Student: The target is a DUF3263 domain-containing protein from Rhodococcus, possibly just one domain of it: MDAAILEFACRWLPYGGPPPDEIWIGFGMTTPGFDRRLSKILESVAAREVPAEVRARLRTQLSERARRWTIRSRSTLSS

The starting design is a 67-residue minibinder: MSRIEELTQEIARLIAQLNELAAKLYALQGAGAPEEEIQRTRRQISSLSDQEAILEDELEEEIAKAQ

How does it sit on the target?

Tutor: Mostly along its second helix. There, binder R42 forms salt bridges with target D21 and E22, while binder I45 rests against target D21, W24 and I25. Farther along, binder D50 and A53 meet target W69, and binder E56 and E61 pair with target R36 and R74. The first helix adds L18 and N19 against target W24, and L25 against target I25. All the structures and outcomes we discuss are computed predictions, not measurements.

Student: Take that as the baseline. Does I45F with D50M undermine what it already does well?

Tutor: Yes, predicted binding suffers badly. In the baseline, binder I45 fits against target D21, W24 and I25, and binder D50 touches target W69. The variant has no reliable placement, so there are no new contacts to compare. Phenylalanine may crowd the first site, and methionine removes a charge at the second, but either swap could be responsible.

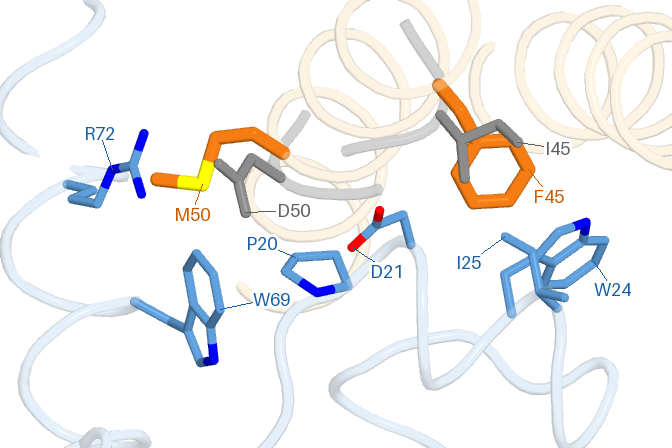
I45F and D50M overlaid on the baseline pose near target D21, W24, I25 and W69, with old side chains gray, new ones orange and target residues blue. Here and below, any dashes link polar atoms that lie close in one sampled model; the text goes by what most predictions agree on, which may be fewer bonds.

Student: Does S46Y with I54T strengthen the binder's hold?

Tutor: No, modelled binding gets far weaker. Binder S46 hydrogen-bonds to the backbone of target D21, and binder I54 only grazes target R72 and S73. With the swaps, the pose becomes uncertain. Tyrosine probably cannot put its hydroxyl where little serine does, though the more polar threonine may contribute too.

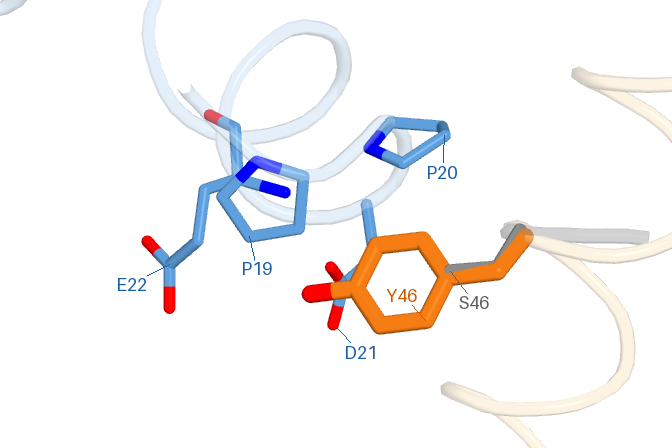
S46Y overlaid on the baseline pose beside target P19, P20, D21 and E22.

Student: If we swap in R42K, does the binder hold on any differently?

Tutor: Yes, it is predicted to lose much of its hold. Binder R42 lies against target D21 and I25 and bridges to D21 and E22, whereas lysine yields no dependable pose. Both are positive, so the likely difference is arginine's broad guanidinium group, which can engage neighboring acids together.

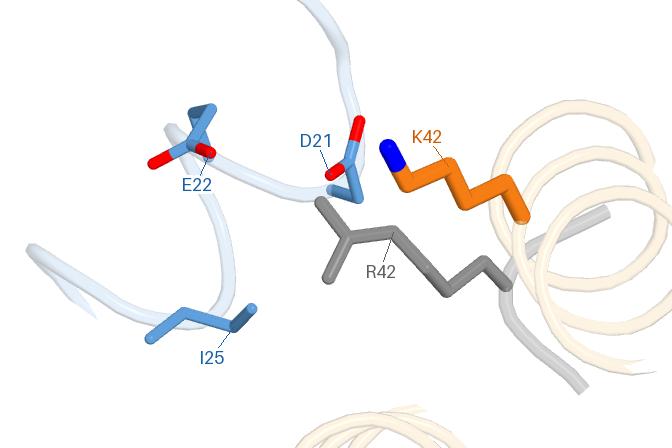
R42K beside target D21, E22 and I25.

Student: Is R40K with I54V something I'd regret ordering, binding-wise?

Tutor: No, it improves predicted binding, and both swaps enter the baseline. Binder V54 settles against target R72 and S73, which isoleucine only brushes, and binder D57 gains contact with target W69. Binder position 40 makes no lasting contact with either side chain. That suggests a closer fit around valine, although neither swap is tested alone.

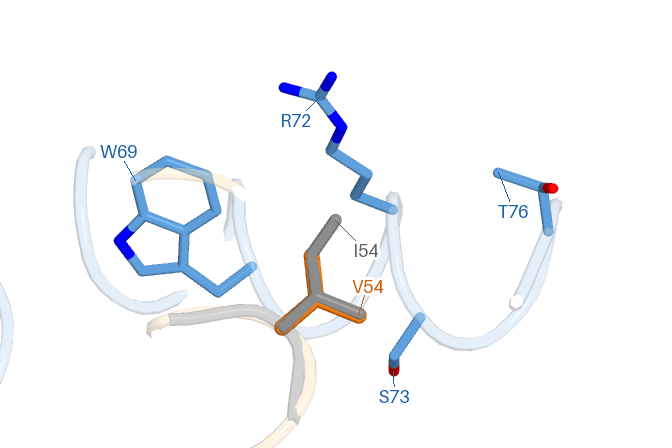
I54V among target W69, R72, S73 and T76.

Student: Does combining N19G, V54R and E56V impair binding?

Tutor: Yes, computed binding is severely impaired, with no trustworthy pose. In the baseline, binder N19 skims target W24, binder V54 meets target R72 and S73, and binder E56 touches target P32 and pairs with R36. Glycine can loosen a helix, arginine brings positive charge near target R72, and valine cannot form a salt bridge. Their effects cannot be separated here.

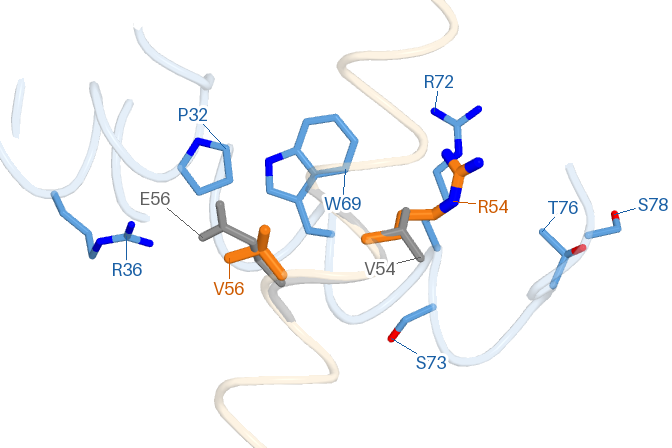
E56V and V54R overlaid on the baseline pose near target P32, R36, R72 and S73.

Student: Does I45D undermine what the baseline does well?

Tutor: Yes, it sharply undermines predicted binding. Binder I45 nestles against target D21, W24 and I25, and aspartate leaves the binder without a convincing placement. The probable cost is twofold: hydrophobic packing disappears, and a negative charge arrives beside the target's own acidic D21.

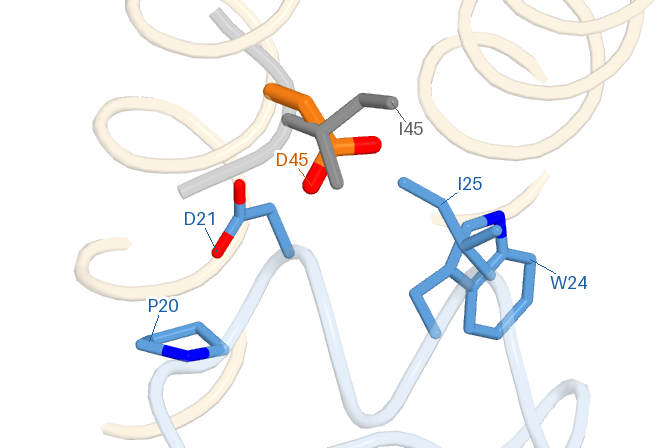
I45D overlaid on the baseline pose against target P20, D21, W24 and I25.

Student: Does L18Y strengthen the grip on the target?

Tutor: No, the expected grip is much weaker. Binder L18 leans on target W24 and also makes a backbone hydrogen bond with it. The tyrosine variant cannot be placed with confidence. An aromatic ring can be a good partner for tryptophan, but this one may be too bulky for the space.

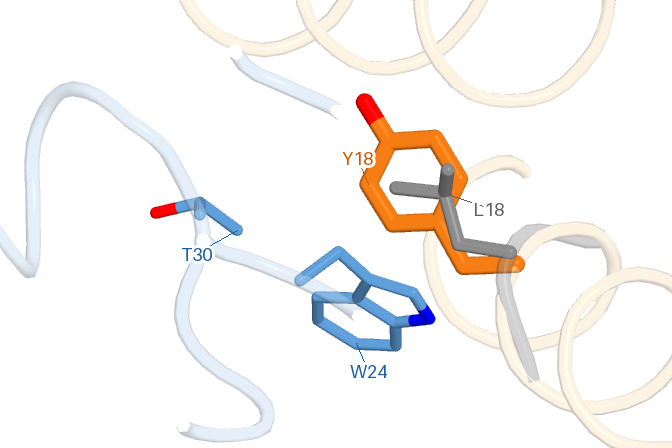
L18Y overlaid on the baseline pose near target W24 and T30.

Student: With E58D, does the binder hold on any differently?

Tutor: Yes, it loses hold in the prediction. Binder E58 reaches target L77, while D58 keeps no regular contact. Aspartate has the same charge but is one methylene shorter, so lost reach is the likely explanation.

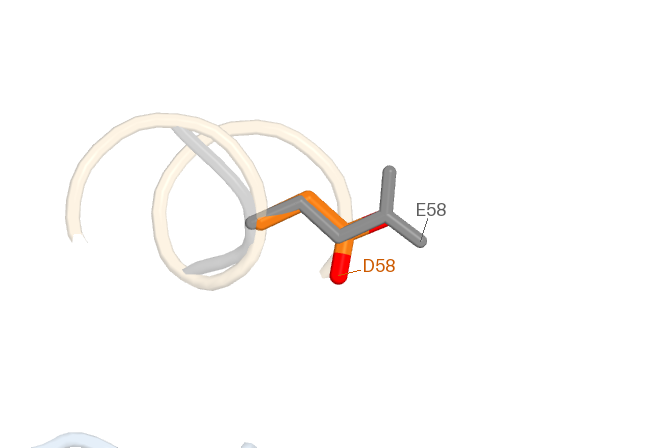
E58D, with the old binder laid onto the new pose and no target residue near enough to draw.

Student: Would I regret ordering D50A, Q51S and V54H together?

Tutor: Probably, since predicted binding gets far worse and the pose is unresolved. In this baseline, binder D50 touches target W69 and forms a salt bridge with R72, which alanine cannot do. Histidine puts a ring where binder V54 meets target R72 and S73, while binder Q51 has no stable contact to lose. The missing bridge is a plausible cause, but it is not isolated.

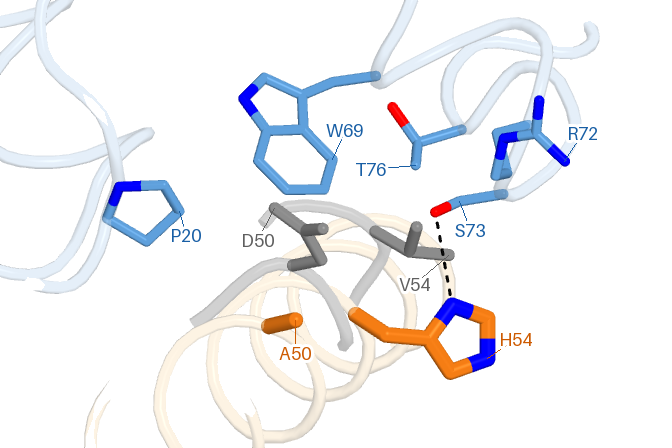
V54H and D50A near target P20, W69, R72 and S73.

Student: Do V54Q, E56T and E58L together impair binding?

Tutor: No, they improve modelled binding, and all three carry forward. Binder Q54 lies against target W69 and L77, in place of valine's contacts with R72 and S73. Binder L58 keeps the contact with target L77, now leucine against leucine, while binder T56 gives up target P32 and the bridge to R36.

Elsewhere, binder A53 gains target T30, and binder D57 trades packing against target W69 for a hydrogen bond to it. Binder L18 loses its backbone hydrogen bond with target W24, and binder S49 eases off target P20. The interface seems to resettle favorably, with no single swap earning the credit.

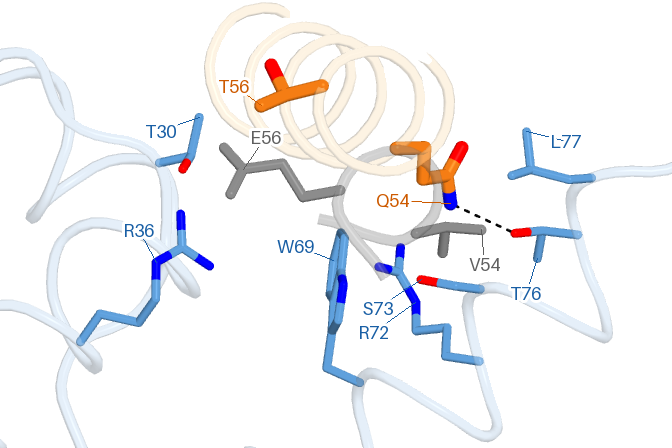
V54Q and E56T near target T30, R36, W69 and L77.

Student: Does R42N undermine this new baseline?

Tutor: Yes, predicted binding drops steeply. Binder R42 still bridges to target D21 and E22, and no credible pose emerges with asparagine, which is short and neutral. Taken with the lysine result, this suggests the acidic pair needs arginine's shape as well as its charge.

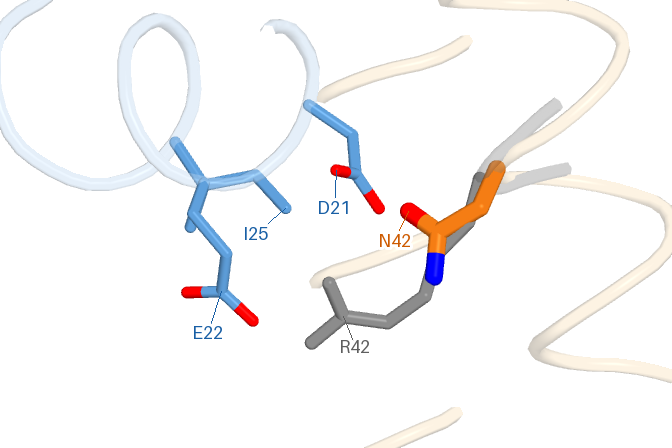
R42N overlaid on the baseline pose beside target D21, E22 and I25.

Student: Does L18I with S49A strengthen the hold?

Tutor: No, computed binding is far weaker, and the new contacts are uncertain. Binder L18 rests on target W24, while binder S49 lightly brushes target P20, W24 and the stretch from M29 to T31. Isoleucine branches closer to the backbone than leucine, and alanine lacks serine's hydroxyl. Either could matter, but the contacts don't explain so large a loss.

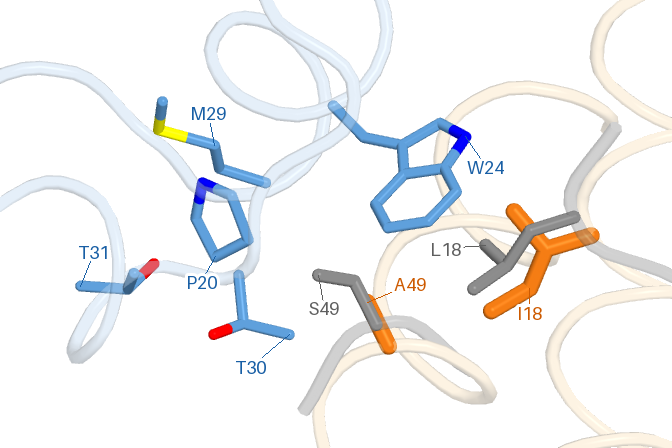
S49A and L18I overlaid on the baseline pose near target P20, W24, M29 and T30.

Student: If we swap in L18G and Q54V, does the hold change?

Tutor: Yes, the modelled hold is much poorer, with no settled pose. Glycine removes the binder side chain lying on target W24, and valine replaces the glutamine reaching target W69 and L77. Valine serves at 54 in an earlier baseline, so suspicion leans toward glycine's lost packing and added flexibility, though the surroundings now differ.

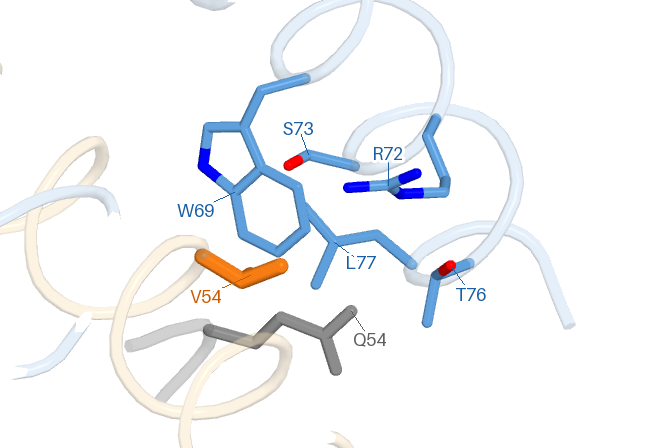
Q54V among target W69, R72, S73, T76 and L77.

Student: Is S46R an order I'd regret?

Tutor: Probably, as expected binding gets far worse. Binder S46 only just touches target P20 and D21 in this baseline, and the arginine variant has no reliable fit. A positive charge near target D21 looks attractive, but there may be too little room, which would also agree with the tyrosine variant.

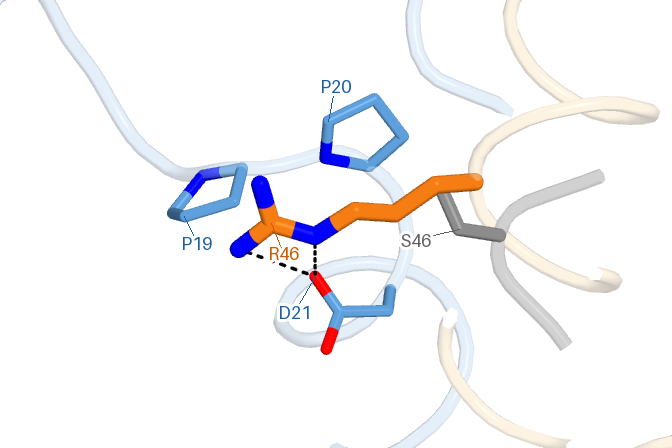
S46R beside target P19, P20 and D21.

Student: Does the combination of D50E, D57S and L58D impair binding?

Tutor: Yes, predicted binding is heavily impaired, and the placement is in doubt. Binder D50 sits against target P20, W69 and R72, bridging to the last. Binder D57 hydrogen-bonds to target W69, and binder L58 touches target L77. Glutamate may overshoot, serine may fall short, and aspartate suits a leucine neighbor poorly. Any of them could contribute.

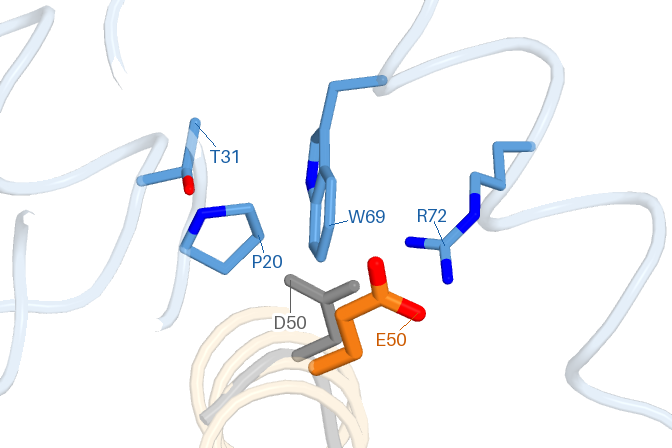
D50E overlaid on the baseline pose near target P20, T31, W69 and R72.

Student: Does E52L undermine what the baseline already has?

Tutor: No, it builds on it, improving predicted binding, so L52 joins the baseline. Binder E52 hardly reaches target W24 and T30, whereas leucine packs against both. This swap stands alone, so it earns the credit. A nonpolar side chain presumably suits the tryptophan ring and threonine methyl better than a carboxylate does.

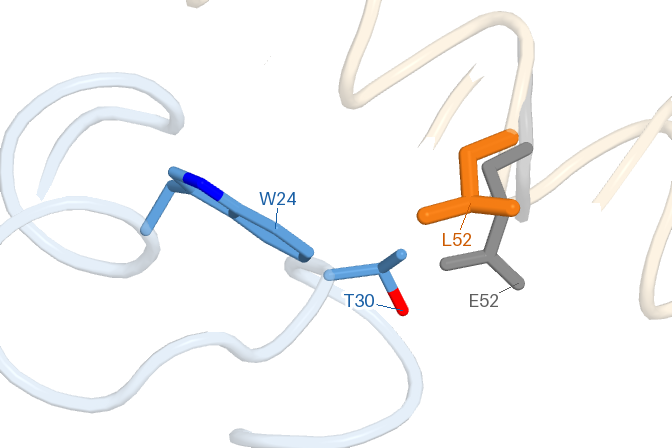
E52L beside target W24 and T30.

Student: Does L52A strengthen binding from there?

Tutor: No, computed binding stays roughly level, and the baseline keeps leucine. Binder A52 loses target W24 and only skims T30, but binder I15 now meets target W24, which may compensate. Since alanine does about as well, part of leucine's benefit may come from simply removing glutamate.

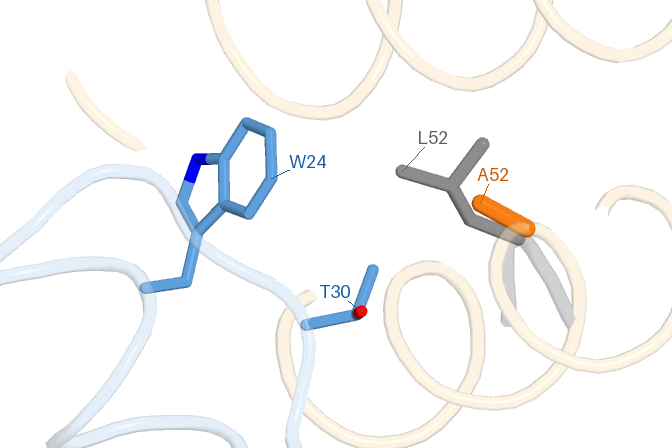
L52A beside target W24 and T30.

Student: With L18A and Q54R, does the binder hold on any differently?

Tutor: Not really; the predicted hold is about the same, and the baseline stays. Binder A18 still touches target W24, and binder R54 meets target W69 as glutamine does. Binder I15 gains packing and binder N19 a hydrogen bond with target W24, while binder L52 loses target T30. Those gains may cover for the smaller alanine. Evidently, neither losing leucine at 18 nor placing arginine at 54 is always costly.

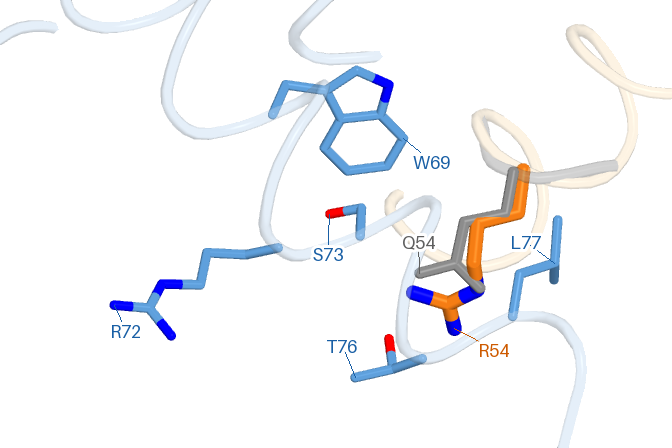
Q54R among target W69, R72, S73, T76 and L77.

Student: Would I regret ordering Q54L?

Tutor: Not really; modelled binding is essentially unchanged, and the baseline keeps glutamine. Binder L54 retains target W69 and adds S73 and T76. The extra contacts bring no clear gain, perhaps because glutamine, arginine and leucine all offer enough side-chain surface to lie against the tryptophan.

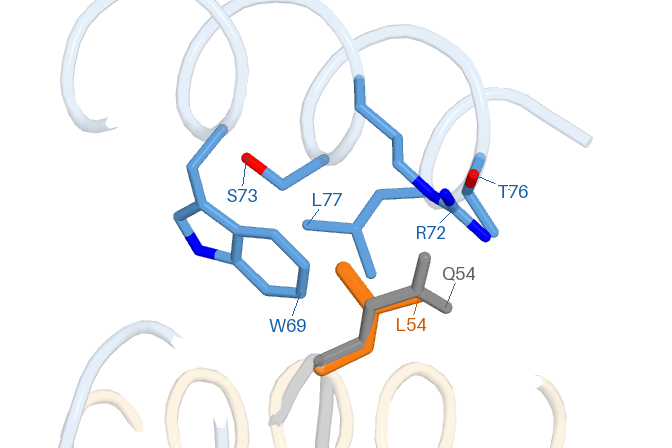
Q54L among target W69, R72, S73, T76 and L77.

Student: Which design comes out best overall?

Tutor: The one carrying R40K, E52L, I54Q, E56T and E58L relative to the start. It is predicted to bind far better than the starting design, with a confidently modelled interface: MSRIEELTQEIARLIAQLNELAAKLYALQGAGAPEEEIQKTRRQISSLSDQLAQLTDLLEEEIAKAQ

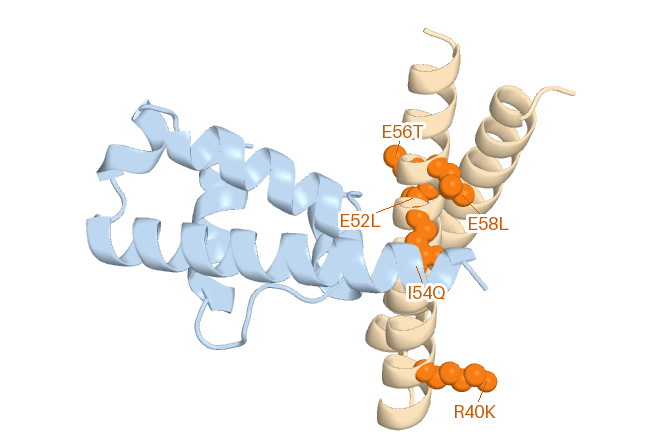
The whole final complex, with the target pale blue, the binder pale orange and side chains that differ from the start as orange spheres.

Student: So what does this target want from a binder?

Tutor: The predictions most clearly favor arginine at binder position 42 for target D21 and E22, hydrophobic isoleucine at binder 45 for target W24 and I25, and a small serine at binder 46 by the backbone of target D21. Around target W24, they favor leucine or alanine over glutamate at binder 52, and leucine at binder 18, where alanine is tolerated in one combination.

Around target W69, the best design keeps binder A53 and Q54 for packing and D57 for a hydrogen bond, with binder D50 bridging to target R72, though the evidence for those acids comes only from combined swaps. Binder 54 also accepts leucine, or arginine alongside L18A.

The predictions argue against lysine or asparagine at binder 42, aspartate at 45 or 58, a bulky residue at 46 and tyrosine at 18. Matching charge alone is not enough, because this target also appears to select for each side chain's reach and shape.